# Designing a minibinder against YtxJ

The target is the bacillithiol system protein YtxJ from Chitinophagaceae.

Target sequence: MQLTPLESLDQLKELSQSESKQVILKHNTTCPISKGVLQRLESTDAVIPGIATIHVLDLHAHRDVSDAIATQFGVEHQSPQLLVLQKGSCVYTEWGYDISAEATAEALEDVGN

Starting binder: DERRERIRKAIKEFREEFRLIKKRLKAAKKKRGRRKRAKKGLKLIKKDFKEFVAQYEDDFDDEIKELAKEFEKEIEA

All structures and binding outcomes here are computed predictions, not measurements.

## Candidate 1: L20Y and G33R

Binder L20, in helix 1, grazes target W95, while binder G33, in helix 2, has no stable contact. With L20Y and G33R, the binder likely ranks above the starting design. Y20 rests against W95, and R33 finds no lasting partner. The broader aromatic surface may explain the gain, though neither mutation is tested alone. Both carry forward.

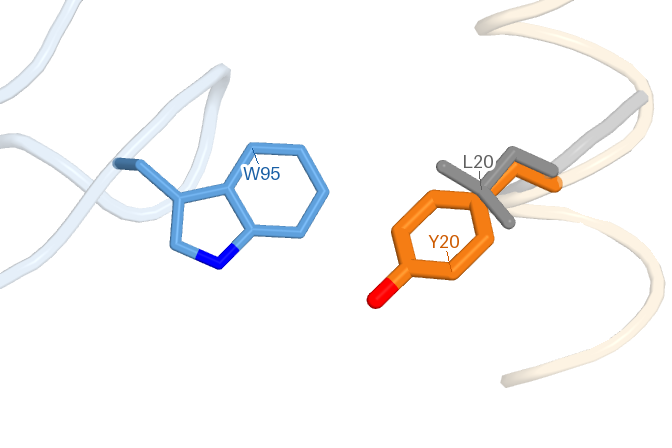
L20Y beside target W95, with the old side chain gray, the new one orange and target residues blue. Here and below, any dashes link polar atoms that lie close in one sampled model; the text counts only contacts that most of the models share.

## Candidate 2: A10F and F14M

In binder helix 1, A10 lies against target P32, and F14 against P32 and I33. The predicted outcome of A10F with F14M is a loss of affinity. M14 keeps both partners, F10 spreads over target T30, C31 and P32, and binder R33 pairs with target E106. Despite the added contacts, the ring may crowd this spot. Both mutations are dropped.

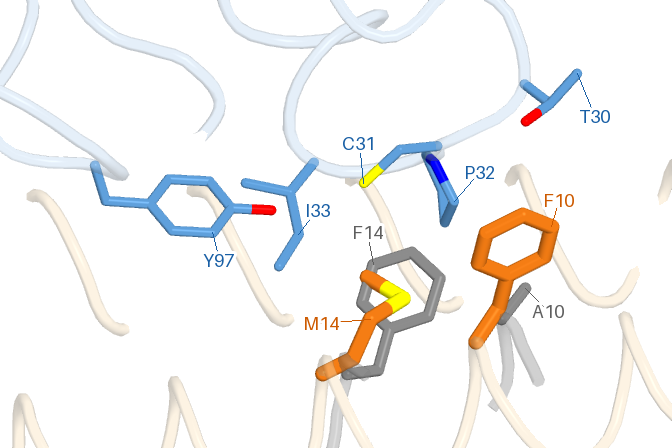
A10F and F14M near target T30, C31, P32 and I33.

## Candidate 3: R6T and E13W

Binder R6 brushes target T30, and binder E13 skims target C31, P32 and I33. Together, R6T and E13W decrease predicted affinity. T6 loses its contact, W13 leans on C31 and P32, and binder R37 forms a salt bridge with target E94. Either the shorter reach at 6 or the bulk at 13 could be responsible, and neither is kept.

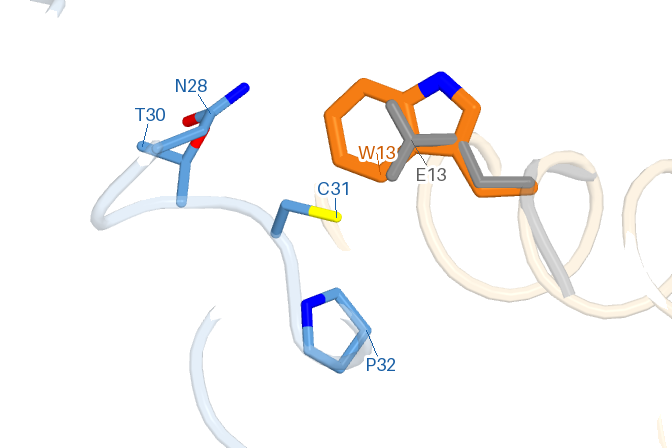
E13W near target T30, C31 and P32.

## Candidate 4: Y56H

Binder Y56, in helix 2, has no regular partner on the target. The Y56H variant is expected to bind about as tightly as the best design so far. H56 also stays clear of the target, which probably explains the indifference, although binder R37 again pairs with target E94. Y56 stays.

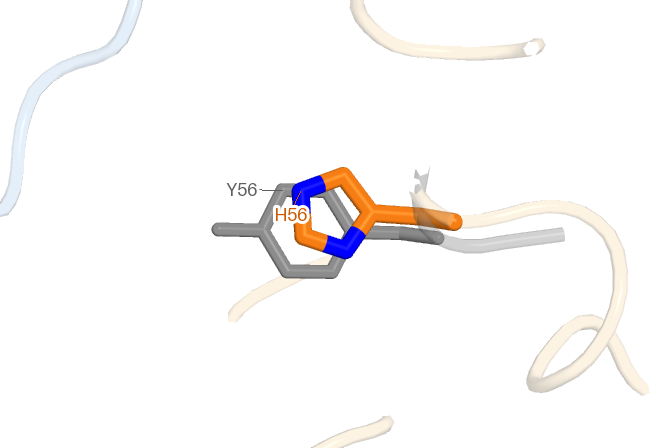
Y56H, with no target residue close enough to draw.

## Candidate 5: L44F and Q55L

In binder helix 2, L44 sits against target R40 and Y97, and Q55 lightly touches target K35. With L44F and Q55L, the binder likely ranks far below the best design so far. F44 keeps both partners, L55 has none, and binder K40 pairs with target E102. These modest contact changes do not explain so large a drop. The pair is discarded.

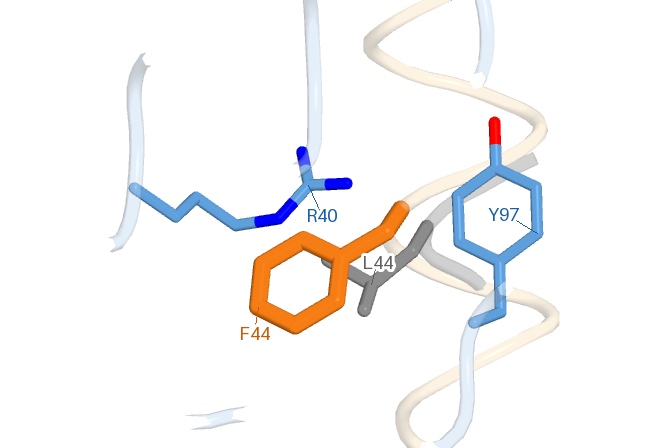
L44F beside target R40 and Y97.

## Candidate 6: R37L and L44M

Binder R37, in helix 2, lies against target D98, and binder L44 against target R40 and Y97. For R37L with L44M, the prediction is a large loss of affinity. M44 retains its partners, but L37 only skims target S100 and E102. Binder E17 gains a hydrogen bond to the target Y97 backbone, and binder R33 pairs with target E106. Removing a positive charge from an acidic neighborhood may outweigh these additions, though M44 could contribute. Neither is kept.

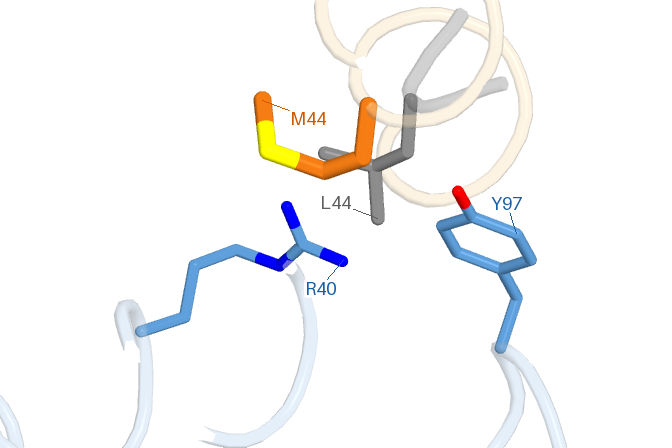
L44M beside target R40 and Y97.

## Candidate 7: K40Y

Binder K40, in helix 2, just reaches target S100 and E102. The K40Y mutation decreases predicted affinity. Y40 makes no lasting contact, although binder R33 pairs with target E106. Lysine probably offers useful attraction to E102 even without a fixed salt bridge, so K40 stays.

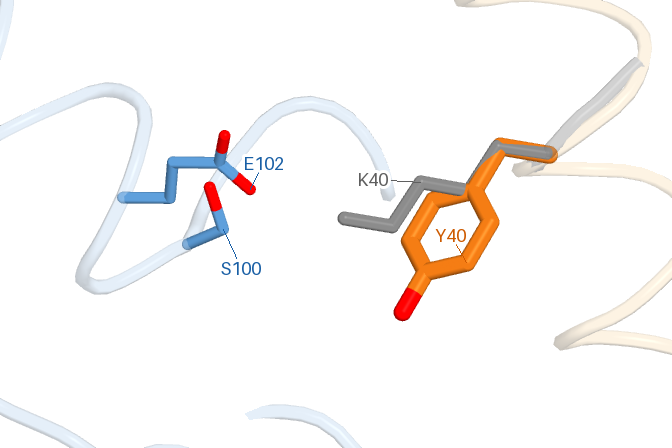
K40Y near target S100 and E102.

## Candidate 8: E17A and L44F

Binder E17, in helix 1, contacts target I33 and Y97, while binder L44 contacts target R40 and Y97. The variant with E17A and L44F is modelled to bind about as tightly as the best design so far. A17 keeps only Y97, F44 keeps both partners, and binder K40 pairs with target E102. Phenylalanine is thus tolerable here: perhaps A17 makes room for it, or Q55L drove the loss in candidate 5. Neither mutation is adopted.

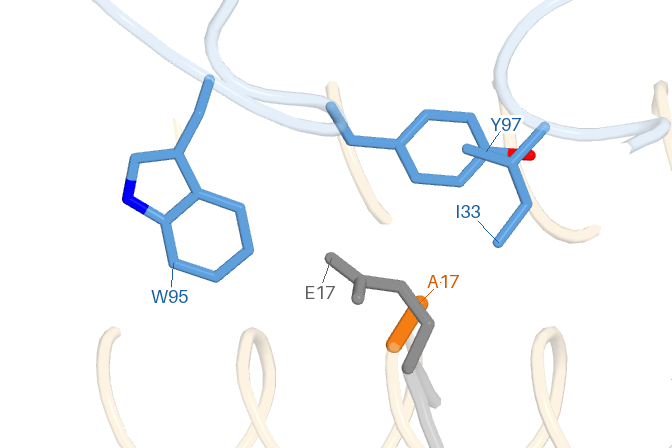
E17A near target I33, W95 and Y97.

## Candidate 9: F14L and Q55E

Binder F14 covers target P32 and I33, and binder Q55 grazes target K35. With F14L and Q55E, the binder likely ranks above the best design so far. L14 contacts only P32, and E55 forms a salt bridge with K35. A smaller hydrophobic group may fit better, the charge pair may help, or both. The two mutations carry forward together.

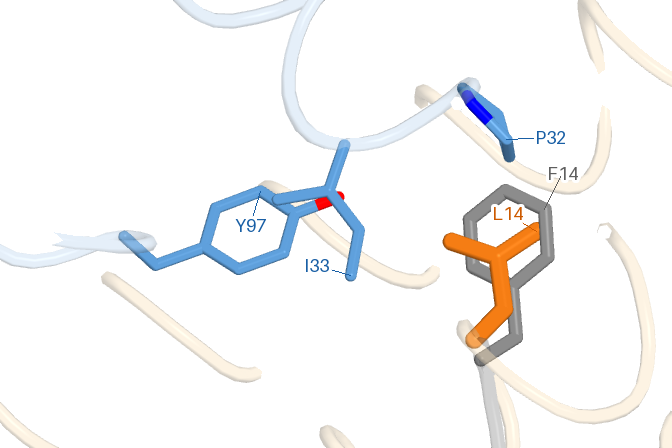
F14L near target P32, I33 and Y97.

## Candidate 10: R24L

Binder R24, in helix 1, now forms a salt bridge with target D98. The predicted outcome of R24L is a loss of affinity. L24 has no stable partner, and binder R37 also loses contact with D98. Leucine presumably lacks the reach and charge this aspartate calls for, so R24 stays.

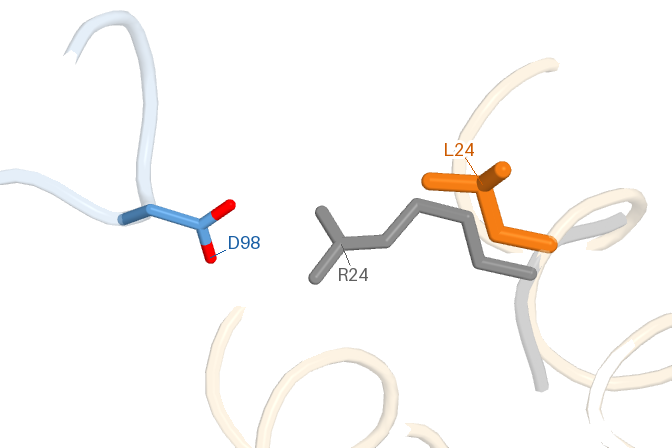
R24L near target D98.

## Candidate 11: E13R and L44S

Binder E13 skims target C31, P32 and I33, while binder L44 rests on target R40 and Y97. Combining E13R and L44S decreases predicted affinity. R13 meets I33 and hydrogen-bonds to the target S79 backbone, and binder K40 pairs with target E102, but S44 keeps only Y97. Small, polar serine may cover this patch poorly, though its effect is not isolated. Both are dropped.

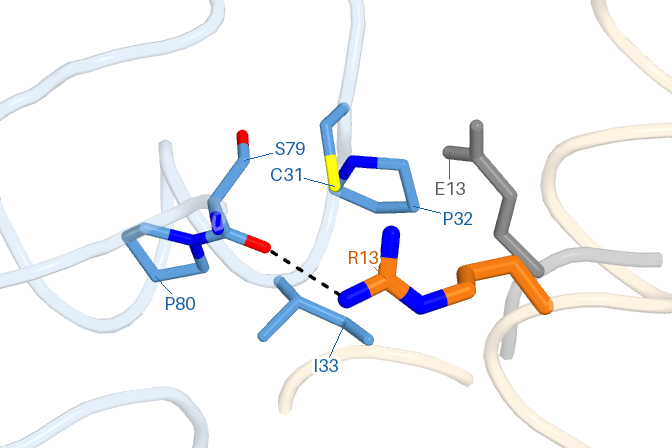
E13R near target C31, P32, I33 and S79.

## Candidate 12: R37Y

Binder R37 lies against target D98. The R37Y variant is expected to bind less tightly than the best design so far. Y37 hydrogen-bonds to target E106 instead. A neutral hydroxyl is probably a poor substitute for a positive charge among these acidic residues, and R37 stays.

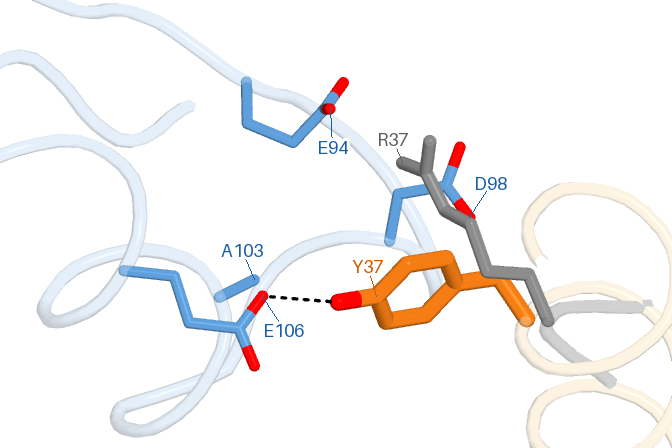
R37Y near target E94, D98 and E106.

## Candidate 13: A10G

Binder A10 presses against target P32. With A10G, the binder likely ranks above the best design so far. G10 makes only glancing contact with P32. Glycine usually destabilizes helices, but removing the methyl group may let this one settle better against the target, consistent with the suspected crowding by F10. A10G carries forward.

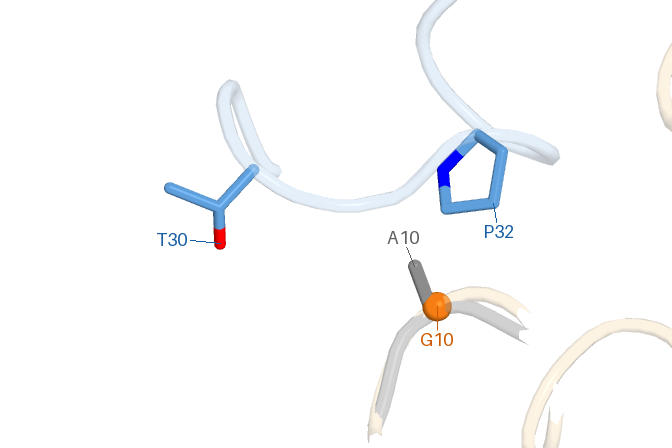
A10G near target T30 and P32.

## Candidate 14: L44P and E55Y

Binder L44 contacts target R40 and Y97, and binder E55 pairs with target K35. For L44P with E55Y, the prediction is a large loss of affinity. The binder can no longer be placed reliably on the target. Proline probably disrupts helix 2, since it cannot donate a backbone hydrogen bond, though Y55 may share the blame. Both are discarded.

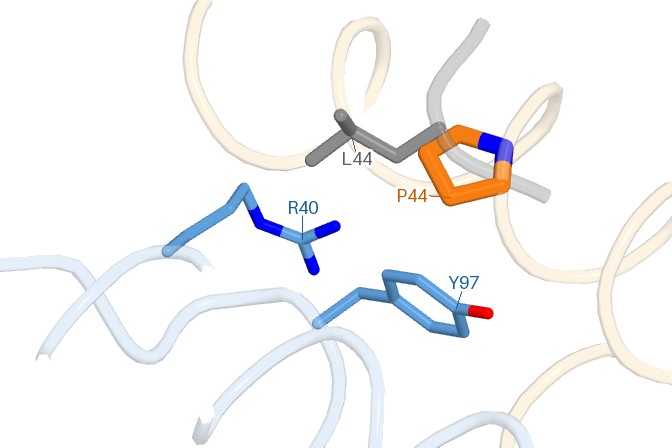
L44P near target R40 and Y97.

## Candidate 15: E13N and R24F

Binder E13 brushes target C31, P32 and I33, while binder R24 pairs with target D98. Together, E13N and R24F sharply decrease predicted affinity. The binding arrangement becomes too uncertain to read new contacts. Losing the charge at 24 fits the R24L result, but asparagine, a poor helix former, may add to the damage. Neither is kept.

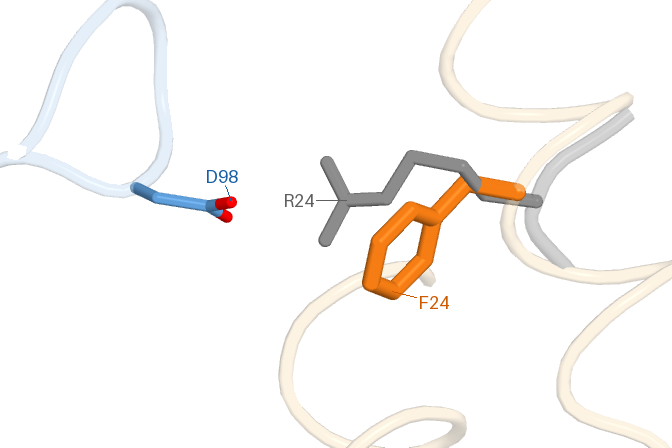
R24F near target D98, with the variant laid onto the earlier design's pose.

## Candidate 16: D48V

Binder D48, in helix 2, forms a salt bridge with target R40 and both hydrogen-bonds to and rests against target Y97. The D48V variant is expected to bind far less tightly than the best design so far. No dependable binding arrangement emerges. Valine can make neither polar interaction, which suggests that the carboxylate anchors the interface. D48 stays.

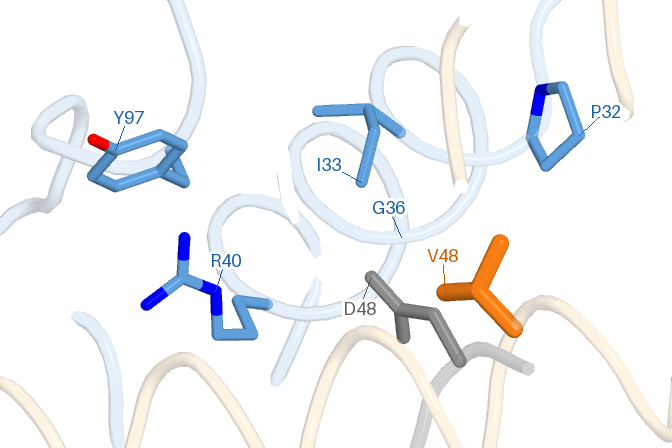
D48V near target I33, G36, R40 and Y97.

## Candidate 17: E55M

Binder E55 forms a salt bridge with target K35. With E55M, the binder likely ranks alongside the best design so far. M55 only grazes K35, and binder R6 and R33 lose their respective contacts with target T30 and E106. The K35 bridge therefore looks dispensable, hinting that F14L mattered in candidate 9. E55 stays.

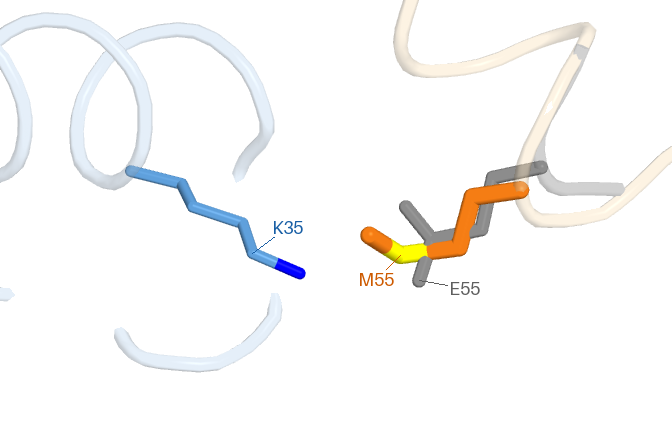
E55M beside target K35.

## Candidate 18: R24G and R37Y

Binder R24 pairs with target D98, and binder R37 now pairs with target E94. The predicted outcome of R24G with R37Y is a large loss of affinity. The binder adopts a different pose, with G24 lacking a partner and Y37 hydrogen-bonding to target E76, Q78 and Q81. The two arginines probably help hold the original orientation, so both stay.

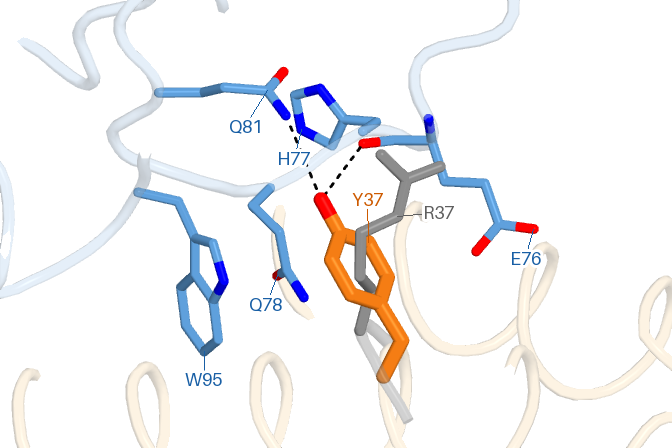
R37Y near target E76, Q78 and Q81, with the old binder laid onto the new pose.

## Candidate 19: R24T

Binder R24 forms its salt bridge with target D98. The R24T mutation decreases predicted affinity. T24 makes no lasting contact. Polar threonine fails here as nonpolar leucine does, suggesting that length and positive charge are what count. R24 stays.

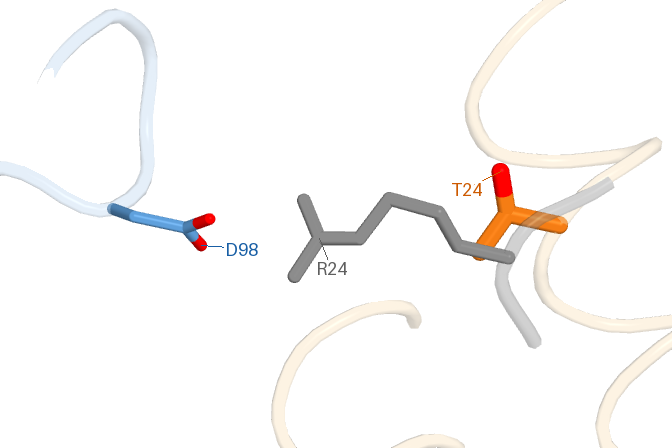
R24T near target D98.

## The best design

Candidate 13 is the best overall, carrying A10G, F14L, L20Y, G33R and Q55E. It is predicted to bind far better than the starting design, with a confidently modelled interface.

Final binder: DERRERIRKGIKELREEFRYIKKRLKAAKKKRRRRKRAKKGLKLIKKDFKEFVAEYEDDFDDEIKELAKEFEKEIEA

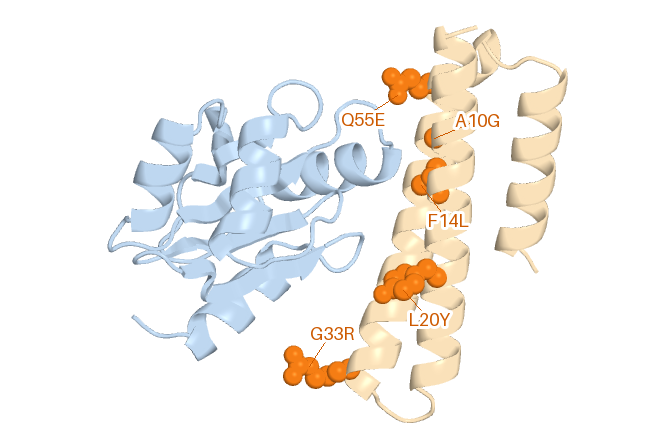
The final complex, with the target pale blue, the binder pale orange and side chains that differ from the start as orange spheres.

## What this target wants

The predictions favor an aspartate at binder position 48, linking target R40 and Y97. Binder E17, I21, L44 and I45 also surround Y97. Leucine suits position 44, and phenylalanine is tolerated there alongside E17A.

Near the target's acidic residues, the predictions favor long, positive side chains: binder R24 for D98, R37 for E94 or D98, and K40 near E102. Binder R33 can also reach target E106, though its own contribution is untested.

Around target P32, modest size appears best, with glycine at binder position 10 and leucine at 14 accompanying binder F52. Binder Y20 gives target W95 an aromatic partner, although Y20 and L14 are each introduced only alongside another mutation. Binder E55 complements target K35 but can give way to methionine.

The predictions argue against replacing binder D48 with valine, removing the charges at 24, 37 or 40 and, less certainly, putting bulky rings at 10 or 13 or proline within helix 2. Extra contacts alone do not ensure better predicted binding.